Mutating a minibinder against MobB

The target is the molybdopterin-guanine dinucleotide biosynthesis protein B (MobB) domain-containing protein from the PVC group.

Target sequence: MIEQNRFIMIGATSRNVGKTEFACQLIQQVAQTQAVLGVKVTTVAERDGQCPRGGQGCGVCSSLADAYCITEETSPPPEKDTARLLQAGAESVFWLRVLKDHLAEGMEALLEQMPAHLPVVCESNSARLVLAPSVFVVVRPRQDDVVKPSCEAVMDQADVVVTYDGMGWDTQPNRCVWTENQWLFKKRSL

Starting binder: NKMEEKIKKVKSLLQMAINGTKLHYKNMKQDIKDFDSPEFLMLQIDLFIKNKEYILKKIKEVLQ

This is the structural model for those sequences.
Amino acid sequence: MIEQNRFIMIGATSRNVGKTEFACQLIQQVAQTQAVLGVKVTTVAERDGQCPRGGQGCGVCSSLADAYCITEETSPPPEKDTARLLQAGAESVFWLRVLKDHLAEGMEALLEQMPAHLPVVCESNSARLVLAPSVFVVVRPRQDDVVKPSCEAVMDQADVVVTYDGMGWDTQPNRCVWTENQWLFKKRSL
Amino acid sequence: NKMEEKIKKVKSLLQMAINGTKLHYKNMKQDIKDFDSPEFLMLQIDLFIKNKEYILKKIKEVLQ
Repeated sequence: MIEQNRFIMIGATSRNVGKTEFACQLIQQVAQTQAVLGVKVTTVAERDGQCPRGGQGCGVCSSLADAYCITEETSPPPEKDTARLLQAGAESVFWLRVLKDHLAEGMEALLEQMPAHLPVVCESNSARLVLAPSVFVVVRPRQDDVVKPSCEAVMDQADVVVTYDGMGWDTQPNRCVWTENQWLFKKRSL
Repeated sequence: NKMEEKIKKVKSLLQMAINGTKLHYKNMKQDIKDFDSPEFLMLQIDLFIKNKEYILKKIKEVLQ
């Protein structure tokens, strides 16, 4: 298990629960006071560089030589999740595509390529299998009982579960705060 | 020209300082409502100060 206090990780049980927007609001908050990195981690099924979900923004994948591909996004299509992270104010955004069996290898390679010591907002379910952030947030819909297999595998590791009702979250992103060396989730003292 | 570009960048950074102040004030009001915690209020004050220090640093870099 790779332990990284500078990471906050945002997972989701379903599509369209505002996971990317939640990550964007975290980035917007931190970017007012310092540089922040955005990361998206995608597990892929095929080695030869074609993502089954259509990896249209990447153009480069070392699929024959490597089990992963790391892209630093510079001018991705504006609808792409990584473009939204850049527009939110991230200093840099990295997209890791990796075979599931090589996830730890891909994550270690990503950490070596990224600037050190900056806070990281990471959008992934699967990365939680190999990386322990200081805060792991899982976003879910109010009425949807179906859980993605990738989220089901890590959901019990969530520090907070956030419910999306179609209009907003029951827990706002401002509850997550970057300190000098880790993310803090604000709770009432008891 | 280069001076006009510097002026545009400084204006954008000053707007960022205003936006950051509004954000931290909103969060402070919410923290008072949600937590009644001096620790969380002090955290918001630190972020408010850090916003101004960060913007000043970026302005100095533009004007160099």

All structures and binding outcomes here come from computation, not from measurement.

1. What happens when the starting binder, the first template, takes F35->Y, N51->I and Y54->N? Its loop residue F35 lies against target R175, K186, K187 and R188. On helix 2, N51 hydrogen-bonds to the backbone of target Q32, and Y54 rests on T33 and Q34. Result: The variant ranks far worse and has no reliable placement on the target. Disturbing two contact patches at once may be the cause, but no single mutation can be blamed.

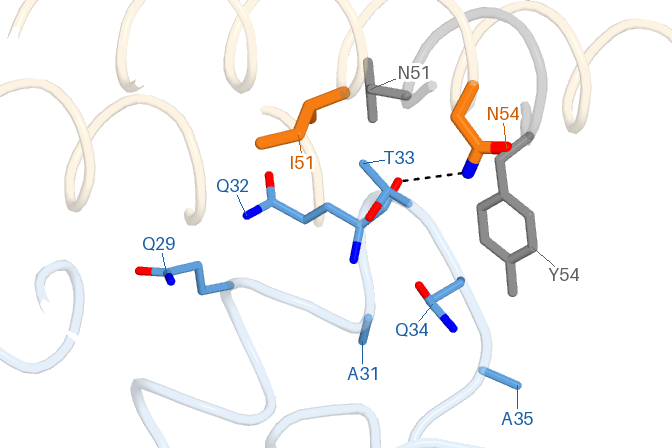
Y54->N and N51->I near target Q32, T33 and Q34, with old side chains in gray, new ones in orange and target residues in blue. These views use one predicted model apiece and draw its polar contacts as dashes; only those that persist from model to model count as bonds in the text.

2. What does F35->G do alone, removing the ring that meets target R175 and K186 through R188? Result: Computed binding goes down sharply, and the binder's position becomes uncertain. The starting pose probably relies on that ring covering the hydrocarbon stems of these basic side chains. Glycine may also loosen the loop.

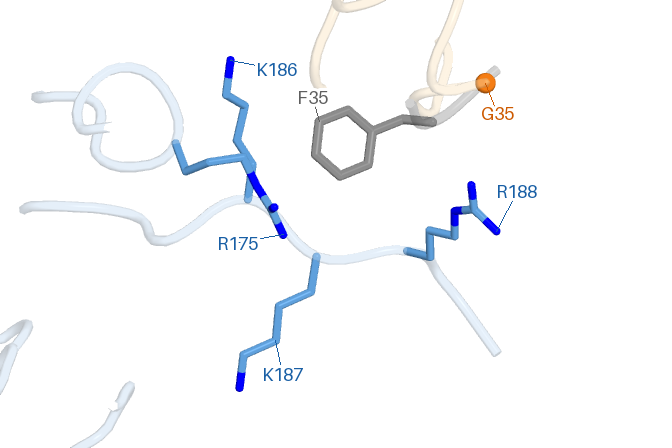
F35->G overlaid on the template's pose, beside target R175, K186, K187 and R188.

3. How does D31->L on helix 1 fare, given that the aspartate forms a salt bridge with target K186? Result: It comes out far behind in the prediction, with no dependable pose. Leucine cannot pair with lysine's charge, an attraction that likely helps hold this template in place.

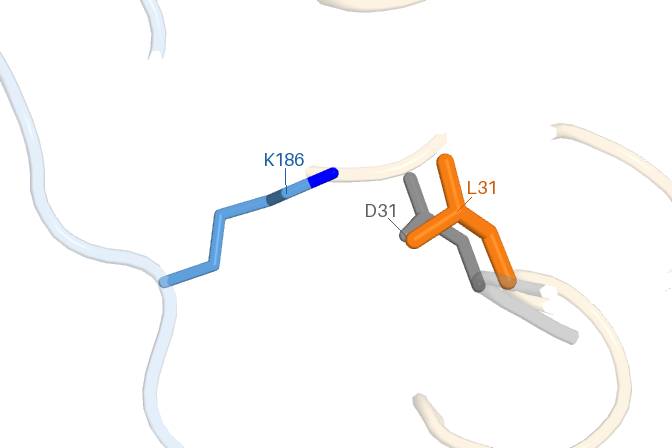
D31->L overlaid on the template's pose, beside target K186.

4. What about Q30->R, at a helix 1 glutamine that only brushes target N174? Result: The variant ranks far worse, and no clear binding arrangement emerges. So faint an original contact does not explain the loss.

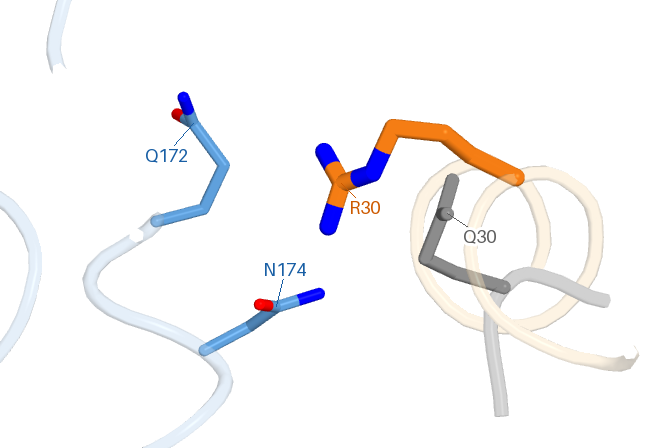
Q30->R overlaid on the template's pose, near target Q172 and N174.

5. What is the effect of L47->K on helix 2, where leucine just grazes target T33? Result: Computed binding falls steeply, leaving the complex poorly defined. One possibility is that lysine brings a charge into a sheltered spot better suited to a nonpolar side chain.

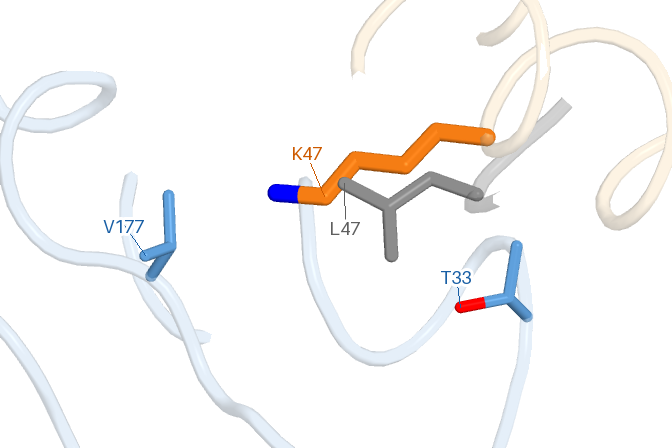
L47->K with target T33 and V177.

6. How does Q30->L do, putting a nonpolar side chain where glutamine lightly touches target N174? Result: This variant also ranks far worse and cannot be placed with confidence. The contacts do not show why this template tolerates neither arginine nor leucine here.

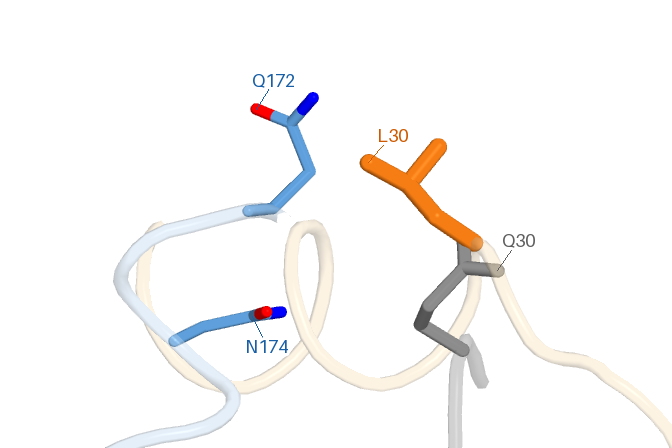
Q30->L overlaid on the template's pose, near target Q172 and N174.

7. What comes of combining N27->Q, Q30->R and N51->S? On helix 1, N27 hydrogen-bonds to target N174 and Q30 skims it, while N51 bonds to the backbone of target Q32. Result: The variant comes out ahead in the prediction and becomes the template. The binder shifts, setting Q27 against target N174, R30 against Q172 and S51 against Q32. Binder M16 and N19 gain backbone hydrogen bonds to target Q32 and Q28 respectively, and L23 reaches target Q25. Meanwhile, binder D31 loses its salt bridge and F35 leaves target R175 and K186. Fuller engagement of helix 1 plausibly outweighs those losses. Since Q30->R alone ranks far worse, its effect seems to depend on the accompanying mutations.

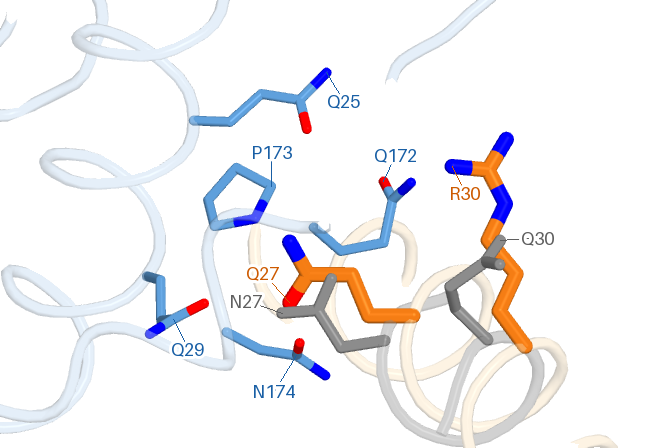
N27->Q and Q30->R near target Q25, Q29, Q172 and N174, with the earlier binder overlaid on the variant's pose.

8. Where do G20->N, Q27->N and Y54->F lead? G20 on helix 1 scarcely reaches target Q28 and Q32, and Q27 rests on N174. Binder Y54 covers target Q32, T33 and Q34 and hydrogen-bonds to the A35 backbone. Result: Computed binding goes down, so the template stays. N20 presses on target Q32, N27 hardly reaches N174, and F54 keeps its packing but lacks the hydroxyl for the A35 bond. The contacts just gained by binder M16, N19 and L23 disappear. A bulkier residue at 20 and a shorter one at 27 may unseat helix 1, though the three effects cannot be separated.

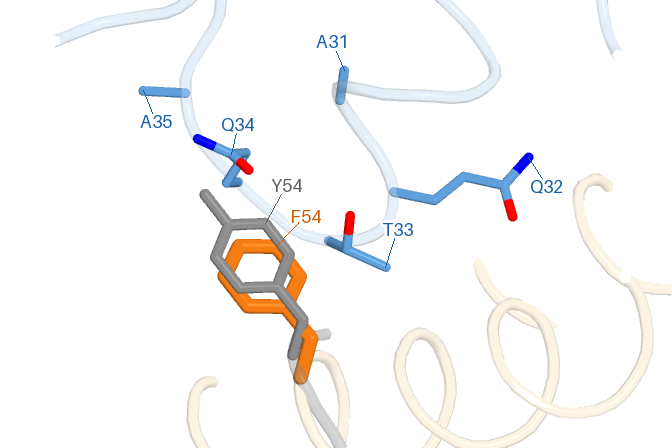
Y54->F beside target Q32, T33, Q34 and A35.

9. What does Q44->S do on helix 2, where glutamine lies against target N174 and hydrogen-bonds to its backbone? Result: The variant falls far behind in the prediction, without a trustworthy pose. Serine is polar too, but probably too short to reach that backbone.

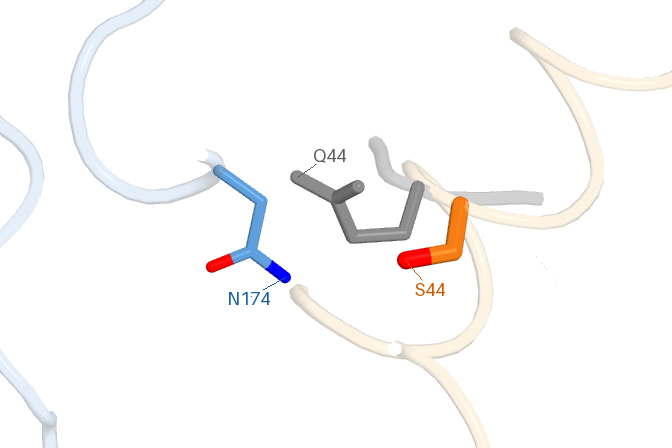
Q44->S with target N174.

10. How does helix 1 respond to G20->Y, L23->N and Q27->M? G20 sits at the edge of target Q28 and Q32, L23 leans on Q25 and Q28, and Q27 meets N174. Result: The variant ranks far worse, and its placement is unresolved. Tyrosine could crowd the interface, asparagine offers less packing surface than leucine, and methionine lacks glutamine's amide. Any of these might contribute.

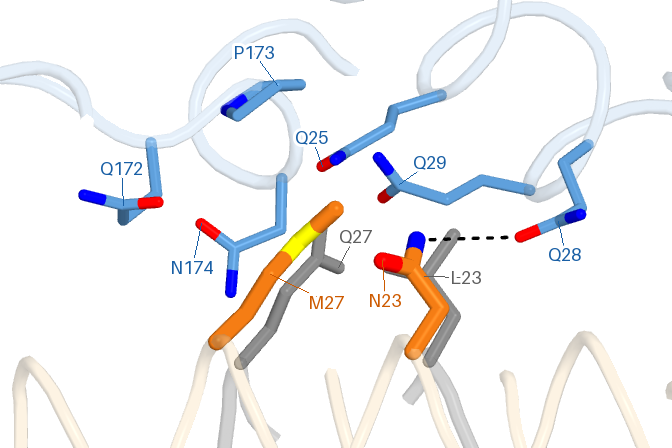
Q27->M and L23->N among target Q25, Q28, Q29, Q172 and N174.

11. What follows from K33->E, a charge reversal at a helix 1 position with no lasting target contact? Result: Computed binding goes up, and the mutation joins the template. E33 makes no regular contact either, but binder Q27 gains a backbone hydrogen bond with target Q172, and D31 also bonds to Q172. The benefit looks indirect, perhaps because a more negative binder suits a site bearing R175, K186 and R188.

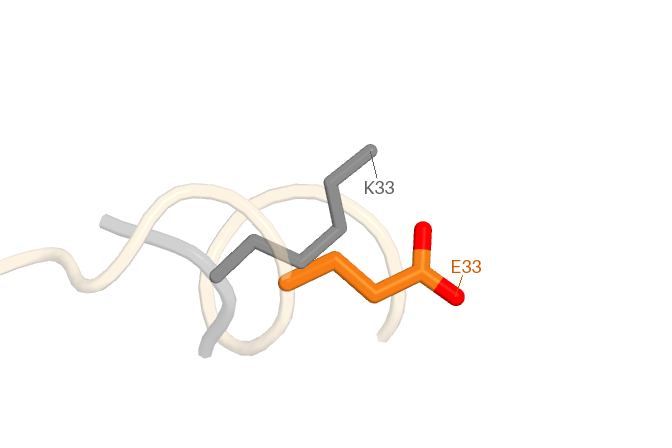
K33->E, with no target residue near enough to draw.

12. And K22->E, at another helix 1 lysine that lacks a consistent partner on the target? Result: The variant ranks better and is carried forward. E22 picks up no stable partner, so contacts do not explain the gain. Longer-range electrostatics or charge balance within the binder may be responsible.

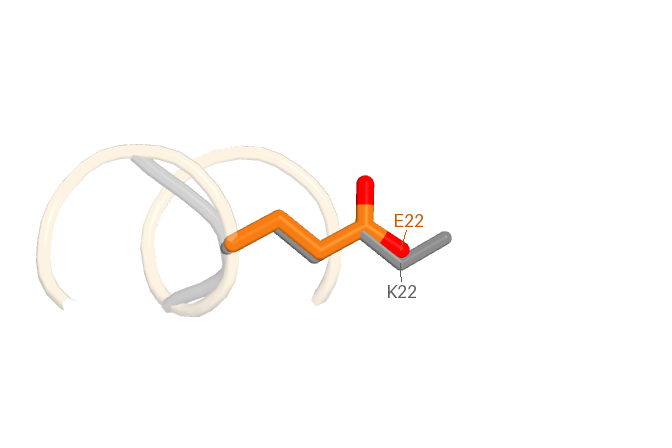
K22->E, with no target residue in drawing range.

13. What happens with G20->S, Q27->H and F35->E together? G20 grazes target Q28 and Q32, and F35 now has no persistent contact. In this template, binder Q27 hydrogen-bonds to target Q25 and Q29, makes a backbone hydrogen bond with Q172, and nestles against Q172 and N174. Result: Computed binding drops a long way. S20 hydrogen-bonds to target Q32 and binder D36 gains a salt bridge with R188, but H27 only skims N174 and E35 remains unengaged. Binder M16 and Y54 lose their bonds to target Q32 and A35. Losing the Q27 network is a plausible cause, although this variant does not isolate it.

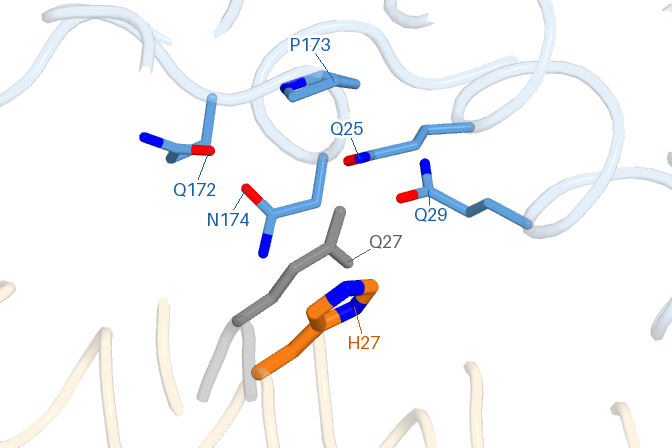
Q27->H among target Q25, Q29, Q172 and N174.

14. How does Q27->K fare alone, replacing the glutamine that links target Q25 and Q29 with Q172 and N174? Result: It comes out far behind in the prediction, with no convincing pose. Glutamine's amide both donates and accepts hydrogen bonds, whereas lysine's charged tip only donates, which likely suits this cluster of amides poorly.

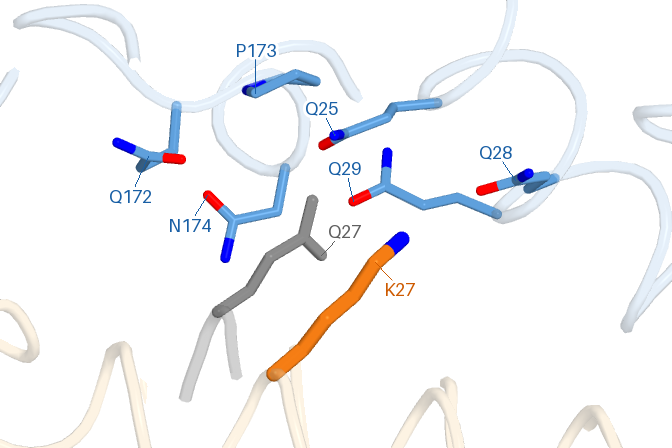
Q27->K among target Q25, Q28, Q29, Q172 and N174.

15. What does F40->Y change on helix 2, where the ring sits against target N174, R175 and K186? Result: The variant ranks far worse. Y40 hydrogen-bonds to N174, including its backbone, and still touches R175 and K186. However, binder D34 loses its backbone hydrogen bond with target R188, and Q44 no longer rests on N174. Accommodating the hydroxyl may disturb neighboring contacts worth more than the new bonds.

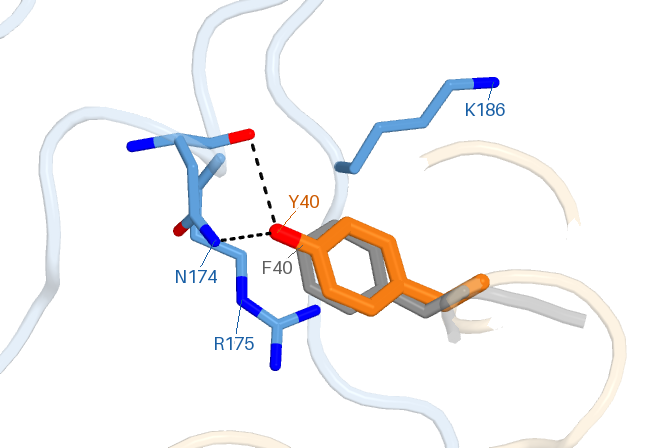
F40->Y beside target N174, R175 and K186.

The best design overall is variant 12, which carries K22->E, N27->Q, Q30->R, K33->E and N51->S. It ranks far better than the starting binder, and its interface is predicted with confidence.

Final binder: NKMEEKIKKVKSLLQMAINGTELHYKQMKRDIEDFDSPEFLMLQIDLFIKSKEYILKKIKEVLQ

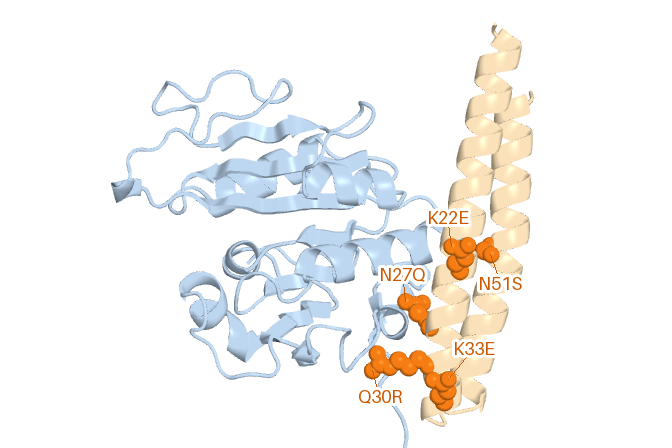
The whole final complex, with the target in pale blue, the binder in pale orange and side chains that differ from the start as orange spheres.

For this target, the predictions favor a largely polar helix 1 face. Glutamine at binder position 27 appears to have the reach and chemistry to join target Q25 and Q29 to Q172 and N174. Beside it, R30 hydrogen-bonds to the backbone of target W169, and D31 to Q172 and N174. Binder M16 and N19 add backbone hydrogen bonds, while L23 supplies nonpolar packing against target Q25 and Q28. Acidic residues also fit: binder D34 and D36 form salt bridges with target R188 and R175, and glutamate is preferred over lysine at 22 and 33, outside the contact surface.

On helix 2, the favored design places phenylalanine at 40 and leucine at 43 against target K186, and a glutamine at 44 long enough to reach the N174 backbone. A small serine at 51 meets target Q32, and tyrosine at 54 covers Q32 through Q34 while bonding to A35.

The predictions argue against lysine at binder position 27, tyrosine at 40 and serine at 44. In the starting pose, they also disfavor leucine at 30 or 31, arginine at 30 on its own, glycine at 35 and lysine at 47. Keeping glycine at 20 is the cautious choice, since every variant that enlarges it ranks worse, though always alongside other mutations.